Mutating a nanobody against a DUF3024 protein

A phenylalanine on a loop of the target, a DUF3024 domain-containing protein from the Bacteroidota/Chlorobiota group, offered the starting nanobody both a surface to rest against and a backbone to pair with. Around it lay aliphatic, polar and charged side chains.

Target sequence: MKNTTIDINELTIKKFVESLRPEDIEIRKQLDIGYSYDGKVIILFEIRPFWDNPSEIQNIEFAKIRFYKSRRQWNLYWMRASGKWELYGPFPESTYLDKMIEIIKEDNHGCFFG

Starting nanobody: EVQLVESGGGLVQPGRSLTLSCAASGFILSANVMGWYRQAPGKQRELVAAINSGGTNYADSVKGRFTISRDNAKNSIYLQMNSLRPEDTALYYCAKLAFRNVLDLSLLIALYWGQGTQVTVSS

In silico complex, binder last:
């Protein structure tokens, strides 16, 4: 049975994530990038081995982009050192997912990559 | 919008020095990982120096000769290049890099870079 439903939002985030992934497969063993998406919430994360147990990998979440149907907008969150998600005060909301990706990539305040 | 503007390139004799500058706008430089790439004709772009809040790192080919530094008040980074060699001839790019808490040059990737400034070392 053929499922023809394509989520444009997932295609958009996948393209961004692929642009961040190392090309070299050996480098990916030390640091790679992934995402999760359930149709509403996007989470971006680094994929790294544990320094003290390299056979185990960990996902280090750094950005969350959540859609709110009632407002028809995306909200952007960043991961604090405490392990808590915090709404990204400099640019907390947009109707456009592409804008949120731009904000993450620019990372004006070093909250996502810096 | 992120902008990076390199300057300070030129033609110099081997053994001489140059300082490259990069003025950044559209982001807080001190909160980000920054670096210098170079690309010689026909070669791949190479990350030669990186700086974050915790320190600096360099490619083996430039260690001891090049120094990356930062002036947060001017939102700028610099590359001091001493004892220049013909092999240092390249187009040099200032770059805004990805990945928190990483200074291993092989793991860093560029999110943005400028148009570059040419350095030519010839006798």
């Amino acid at each position: 049975m053929k499922n023809t439903t394509i989520d444009i939002n997932e295609l958009t985030i996948k393209k961004f994530v692929e642009s961040l992934r190392p090309e070299d497969i050996e480098i990916r063993k030390q640091l790679d990038i992934g995402y999760s998406y359930d149709g509403k919430v996007i989470i971006l994360f680094e994929i790294r081995p544990f320094w003290d147990n390299p056979s185990e990998i960990q996902n280090i979440e750094f950005a969350k982009i959540r859609f709110y149907k009632s407002r028809r907008q995306w909200n952007l969150y960043w991961m604090r050192a405490s392990g808590k998600w915090e709404l990204y005060g400099p640019f907390p909301e947009s109707t456009y997912l592409d804008k949120m990706i731009e904000i993450i990539k620019e990372d004006n305040h070093g909250c996502f990559f810096g | 919008e992120v902008q990076l503007v390199e300057s300070g390139g030129g033609l110099v004799q081997p053994g001489r020095s140059l300082t490259l500058s990069c003025a950044a706008s559209g982001f807080i430089l001190s909160a980000n990982v920054m670096g210098w790439y170079r690309q010689a004709p026909g070669k791949q772009r190479e990350l030669v120096a990186a700086i974050n809040s915790g320190g600096t790192n360099y490619a083996d080919s430039v260690k001891g000769r090049f120094t990356i530094s930062r002036d947060n008040a001017k939102n700028s980074i610099y590359l001091q290049m001493n004892s220049l060699r013909p092999e240092d001839t390249a187009l040099y790019y200032c770059a805004k890099l990805a990945f928190r808490n990483v200074l291993d040059l092989s793991l860093l990737i560029a999110l943005y870079w400028g148009q570059g400034t040419q350095v030519t070392v010839s006798s």

All structures and binding effects here were computed, not measured. Numbering runs sequentially along each chain and follows no antibody scheme.

Round 1 tried F99->L in the binder's CDR3. F99 lay against target L31, I33, E46 and F113 and shared a backbone hydrogen bond with F113. Introducing leucine gave a large decline in predicted binding, so the starting sequence remained the working design. No reliable pose emerged, but leucine was probably too small to replace the ring.

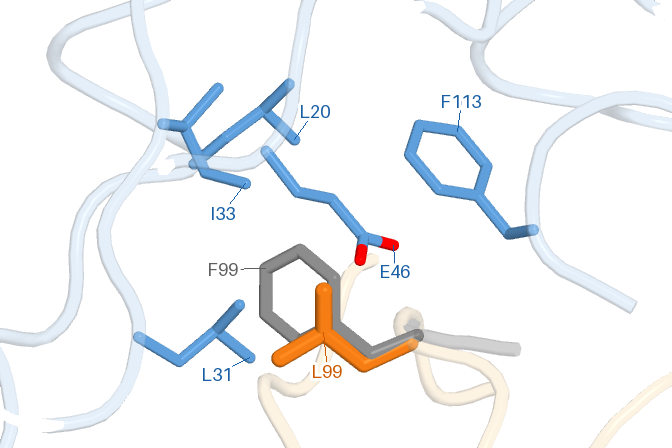
F99->L, with the old side chain gray, the new one orange, and target L20, L31, I33, E46 and F113 blue. Each close-up shows one of several predicted models, with close polar atoms joined by dashes; the description keeps to bonds found in a majority of the models.

Round 2 made L111->F at a CDR3 residue resting on target K105 and F113. With this mutation, predicted binding went down. The binder could not be placed with confidence; perhaps the rigid ring fitted poorly where leucine had sat.

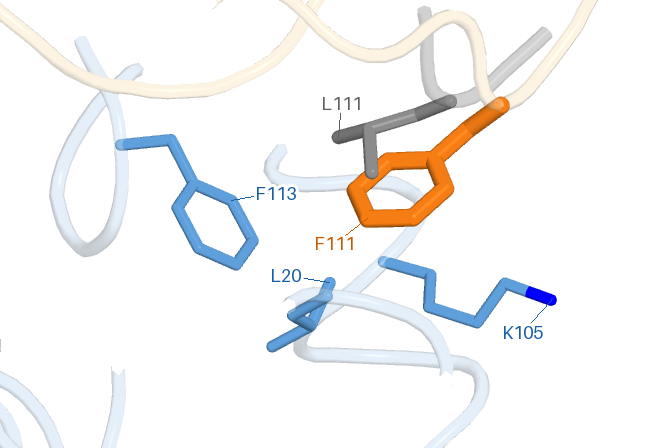
L111->F beside target L20, K105 and F113.

Round 3 tested S106->D in CDR3, where serine grazed target I27. The variant's computed affinity roughly matched the working design's, and serine stayed. Aspartate made fuller contact with I27, but a carboxylate presumably gained little from a hydrocarbon neighbour.

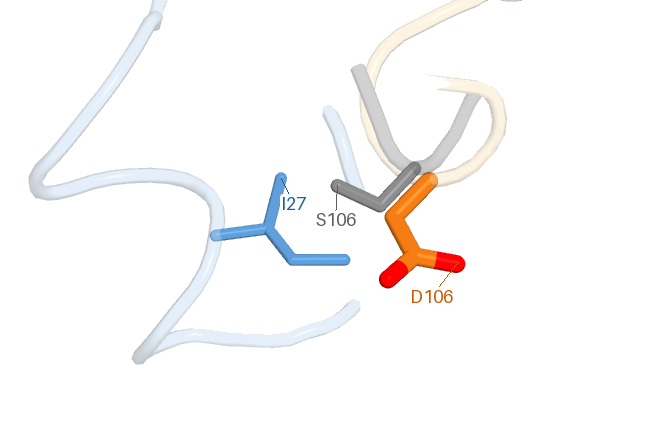
S106->D beside target I27.

Round 4 brought V102->E to a CDR3 position with no consistent target contact. The mutation was predicted to benefit binding and entered the working design. Glutamate formed a salt bridge with R48 on a target strand, the likely source of the gain. Nearby, binder N101 acquired a hydrogen bond to the backbone of target G114, while binder R100 lost its bond to target F112.

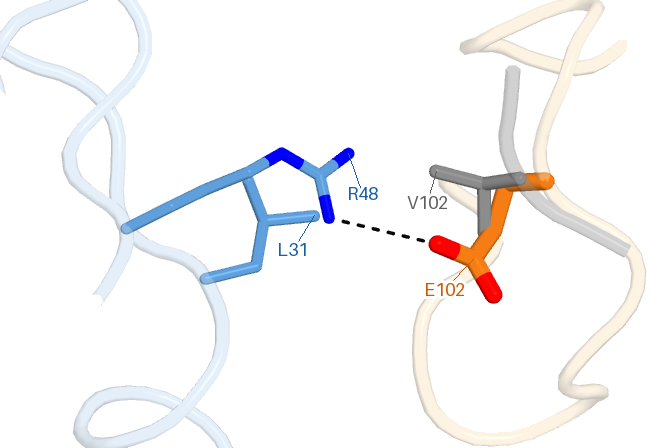
V102->E with target L31 and R48.

Round 5 moved to CDR1 with A31->S, where alanine brushed target H109 and G110. Put simply, the modelled binder stuck more tightly, and serine was kept. It only skimmed G110, while binder F99 gained contact with target G114 and binder I28 left H109. These contacts did not readily explain the improvement.

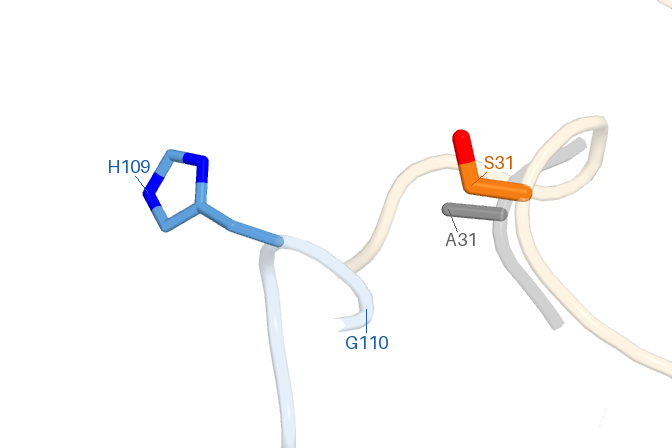
A31->S with target H109 and G110.

Round 6 tried L107->Y at a CDR3 leucine lying against target L31. The result was a steep decline in predicted binding. There was no trustworthy pose to inspect, though tyrosine may have been too bulky for that spot.

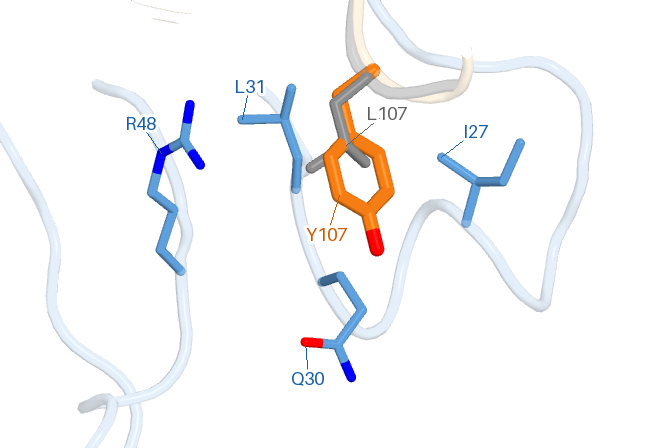
L107->Y among target I27, Q30, L31 and R48.

Round 7 combined N32->M/S106->R. In CDR1, N32 lightly touched target D107, and S106 still grazed target I27. With both mutations, predicted binding went up, and the pair joined the working design. M32 made glancing contacts with target D107, G110 and F113, R106 settled against I27, and binder F99 lost target G114. The longer side chains may have covered more surface, but neither was tested alone, so neither could be credited.

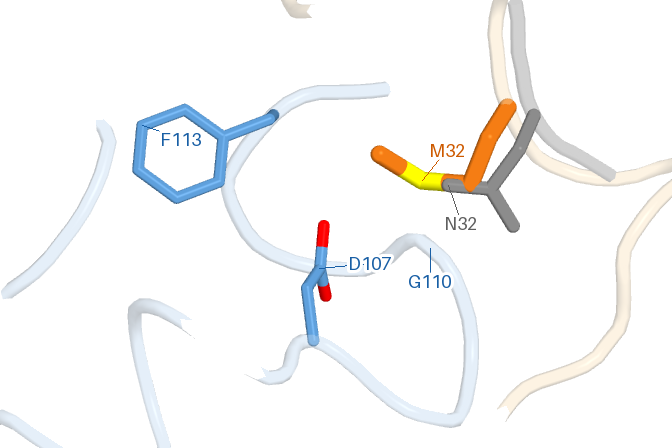
N32->M with target D107, G110 and F113.

Round 8 made I109->K in CDR3, where isoleucine nestled against target L20, L31 and I33. Computed affinity decreased relative to the working design. Lysine retained only L20, and binder F99 traded target F62 for L31. A charged, unbranched chain was probably a poor match for this hydrophobic patch.

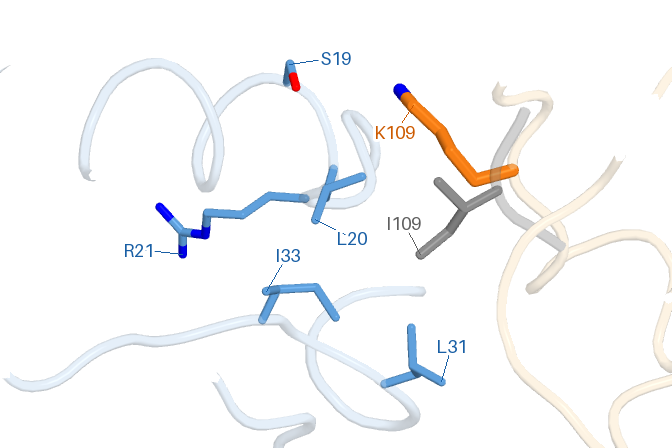
I109->K with target S19, L20, R21, L31 and I33.

Round 9 paired E102->I/R106->S, replacing the binder's salt-bridge partner for target R48 and the arginine lying on target I27. The pair was predicted to be highly detrimental to binding. No dependable pose was found. Losing the charge pair was a plausible cause, though the return to serine could have contributed.

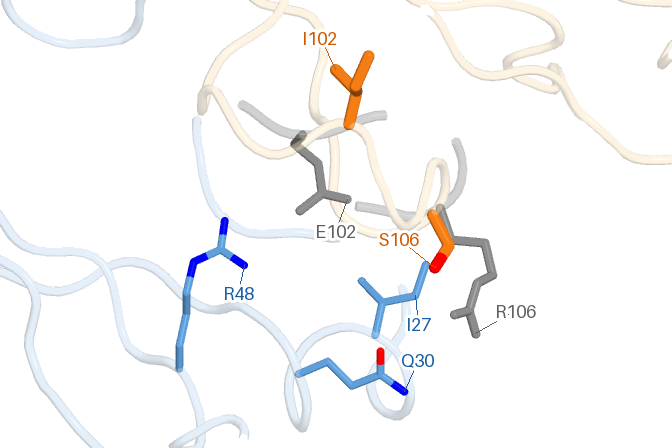
E102->I/R106->S with target I27, Q30 and R48.

Round 10 tested I28->T/E102->V. In CDR1, I28 paired its backbone with target N108, while E102 bridged to target R48. In short, the modelled binder stuck far less tightly. Threonine preserved the backbone bond, but valine only brushed target L31 and R48. Binder I109 lost target L20, L31 and I33, as binder F99 picked up L31. The salt bridge may have helped hold CDR3 in place, although an effect of threonine could not be excluded.

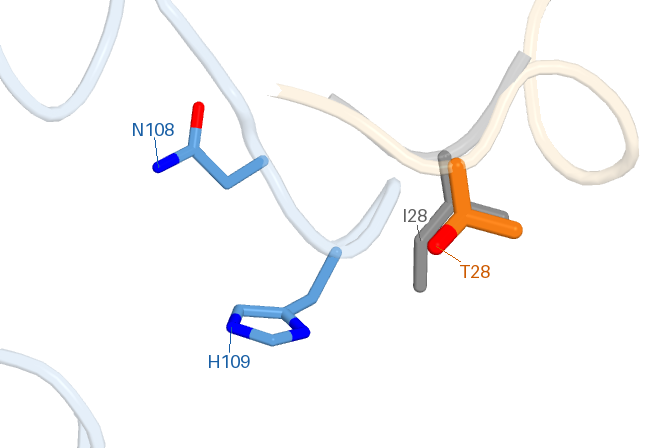
I28->T beside target N108 and H109.

Round 11 made F99->S, with the binder's ring now seated against target I33, E46, F62 and F113. Introducing serine produced a large drop in predicted binding. The complex had no convincing pose; a small polar side chain would presumably leave this mostly hydrophobic pocket unfilled.

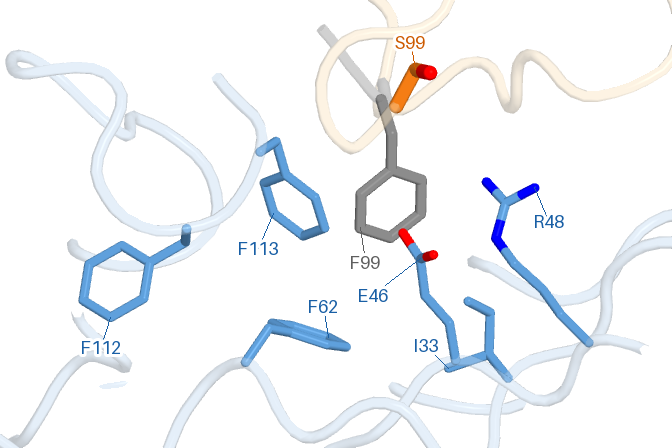
F99->S among target I33, E46, R48, F62, F112 and F113.

Round 12 tried R100->K in CDR3, where arginine paired its backbone with target F113 and leaned on G114. With lysine there, predicted binding stayed about level, and the working design kept arginine. Both contacts survived, suggesting that they did not depend on the guanidinium group.

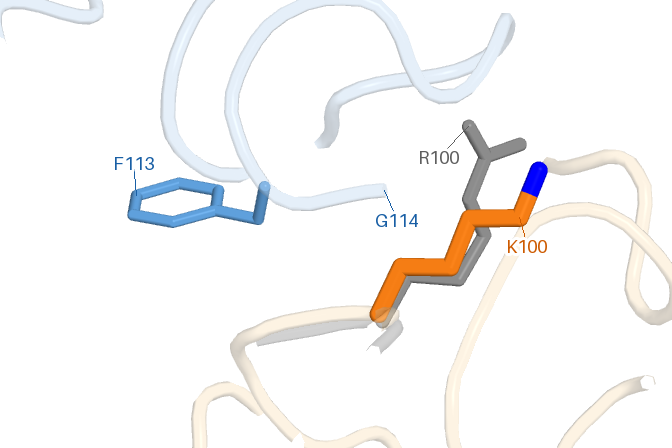
R100->K with target F113 and G114.

Round 13 combined E102->T/I109->L, changing the residues that engaged target R48 and the target's L20, L31 and I33 patch. Computed affinity fell far below the working design's. Threonine scarcely reached R48, and leucine held only L20. Binder F99 exchanged target F62 for L31, binder M32 gained target D107, and binder R100 bonded to the backbone of target C111. These additions apparently could not offset the lost salt bridge and packing, whose separate costs were unknown.

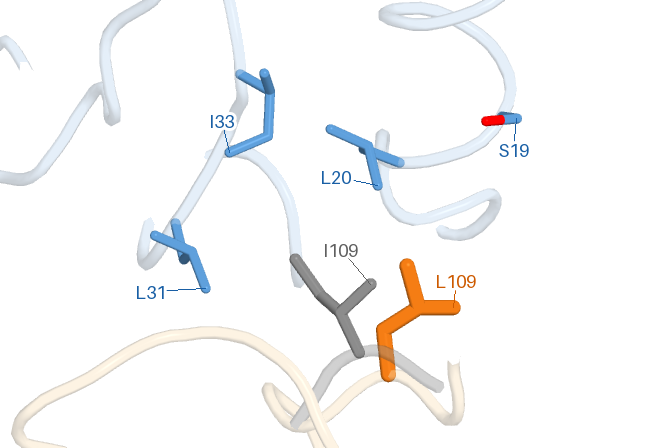
I109->L with target S19, L20, L31 and I33.

Round 14 made L111->D at the binder leucine resting on target F113. This was predicted to be very damaging to binding. No pose could be trusted, but pressing a carboxylate against a phenyl ring would likely cost hydration and return little.

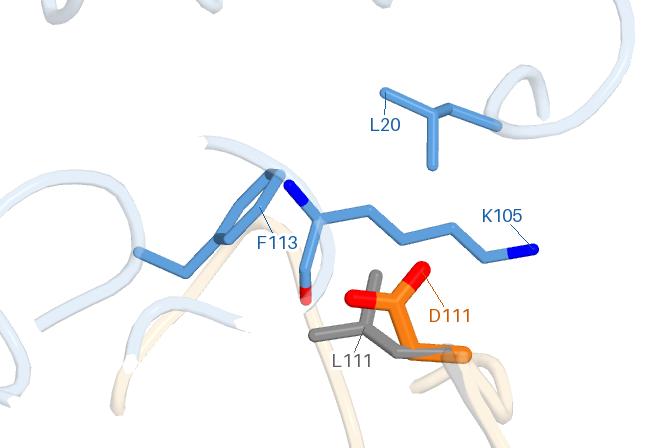
L111->D laid onto the earlier design's pose, with target L20, K105 and F113.

Round 15 tested A98->L at a CDR3 alanine that also sat against target F113. Simply put, the modelled binder held on much less tightly. Leucine still met F113, and binder R100 and N101 gained hydrogen bonds to the target backbone at F113 and G114. However, binder F99 shifted from target F62 to L31, and binder I109 lost target L31 and I33. The extra bulk probably displaced the loop.

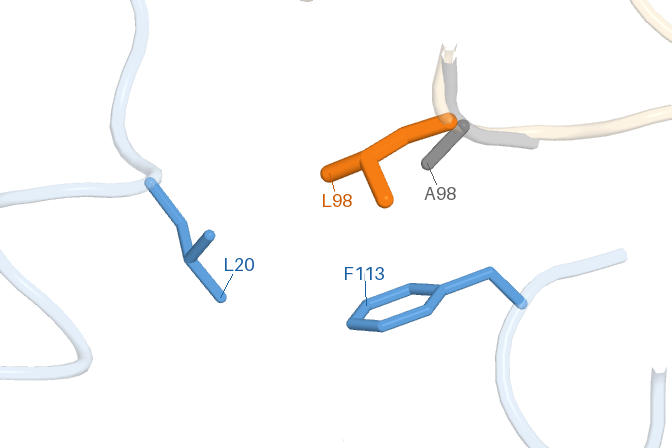
A98->L with target L20 and F113.

Round 16 tried F99->Y, adding a hydroxyl to the ring that touched target I33, E46, F62 and F113. What followed was a sharp decline in predicted binding. Tyrosine hydrogen-bonded to the backbone of target L20 and lay against L31 and I33, giving up E46, F62 and F113, while binder I109 lost L31. Satisfying the hydroxyl seemed to draw the ring out of its seat.

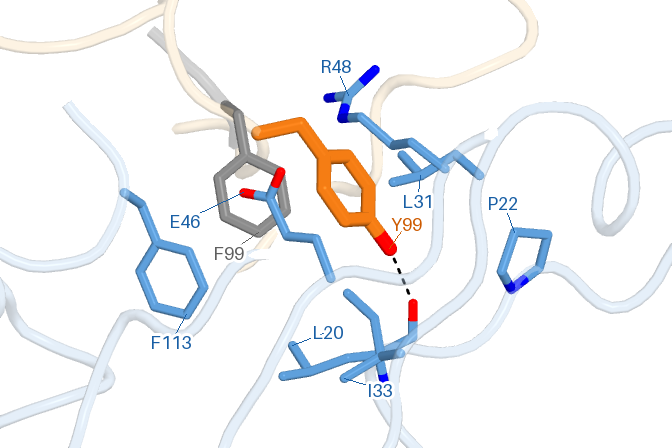
F99->Y among target L20, L31, I33, E46 and F113.

The best design was the one reached in round 7, carrying A31->S/N32->M/V102->E/S106->R. Its predicted binding was far better than the start's, and its interface was modelled with confidence.

Final nanobody: EVQLVESGGGLVQPGRSLTLSCAASGFILSSMVMGWYRQAPGKQRELVAAINSGGTNYADSVKGRFTISRDNAKNSIYLQMNSLRPEDTALYYCAKLAFRNELDLRLLIALYWGQGTQVTVSS

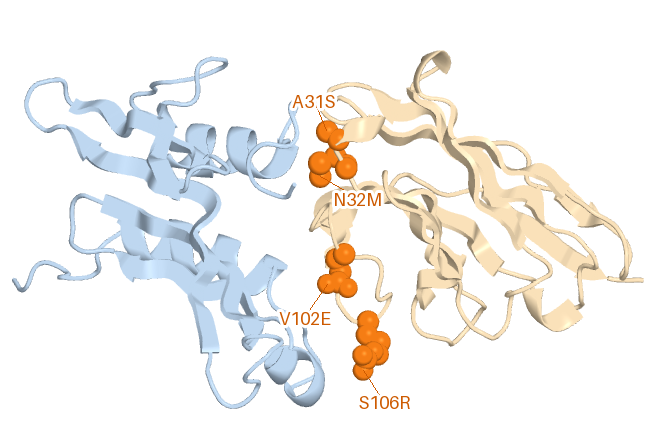
The final complex, with the target pale blue, the binder pale orange and side chains that differ from the start as orange spheres.

Against this target, the predictions favored a closely fitted hydrophobic CDR3. They preferred phenylalanine at binder position 99, against target I33, E46, F62 and F113, over leucine, serine or tyrosine. Around it they favored a small A98 and an aliphatic L111 on target F113, L107 on target Q30 and L31, and I109 on target L20, L31 and I33.

The preferred polar feature was binder E102 facing target R48; every variant that gave it up fared far worse, though each carried another mutation. Backbone bonds from binder I28 and R100 to target N108 and F113 survived side-chain changes. Binder S31 was also favored, as were M32 and R106 taken together. The changes to avoid, by these predictions, were extra bulk at binder positions 98, 107 and 111, lysine at 109, aspartate at 111, and even an added hydroxyl on F99.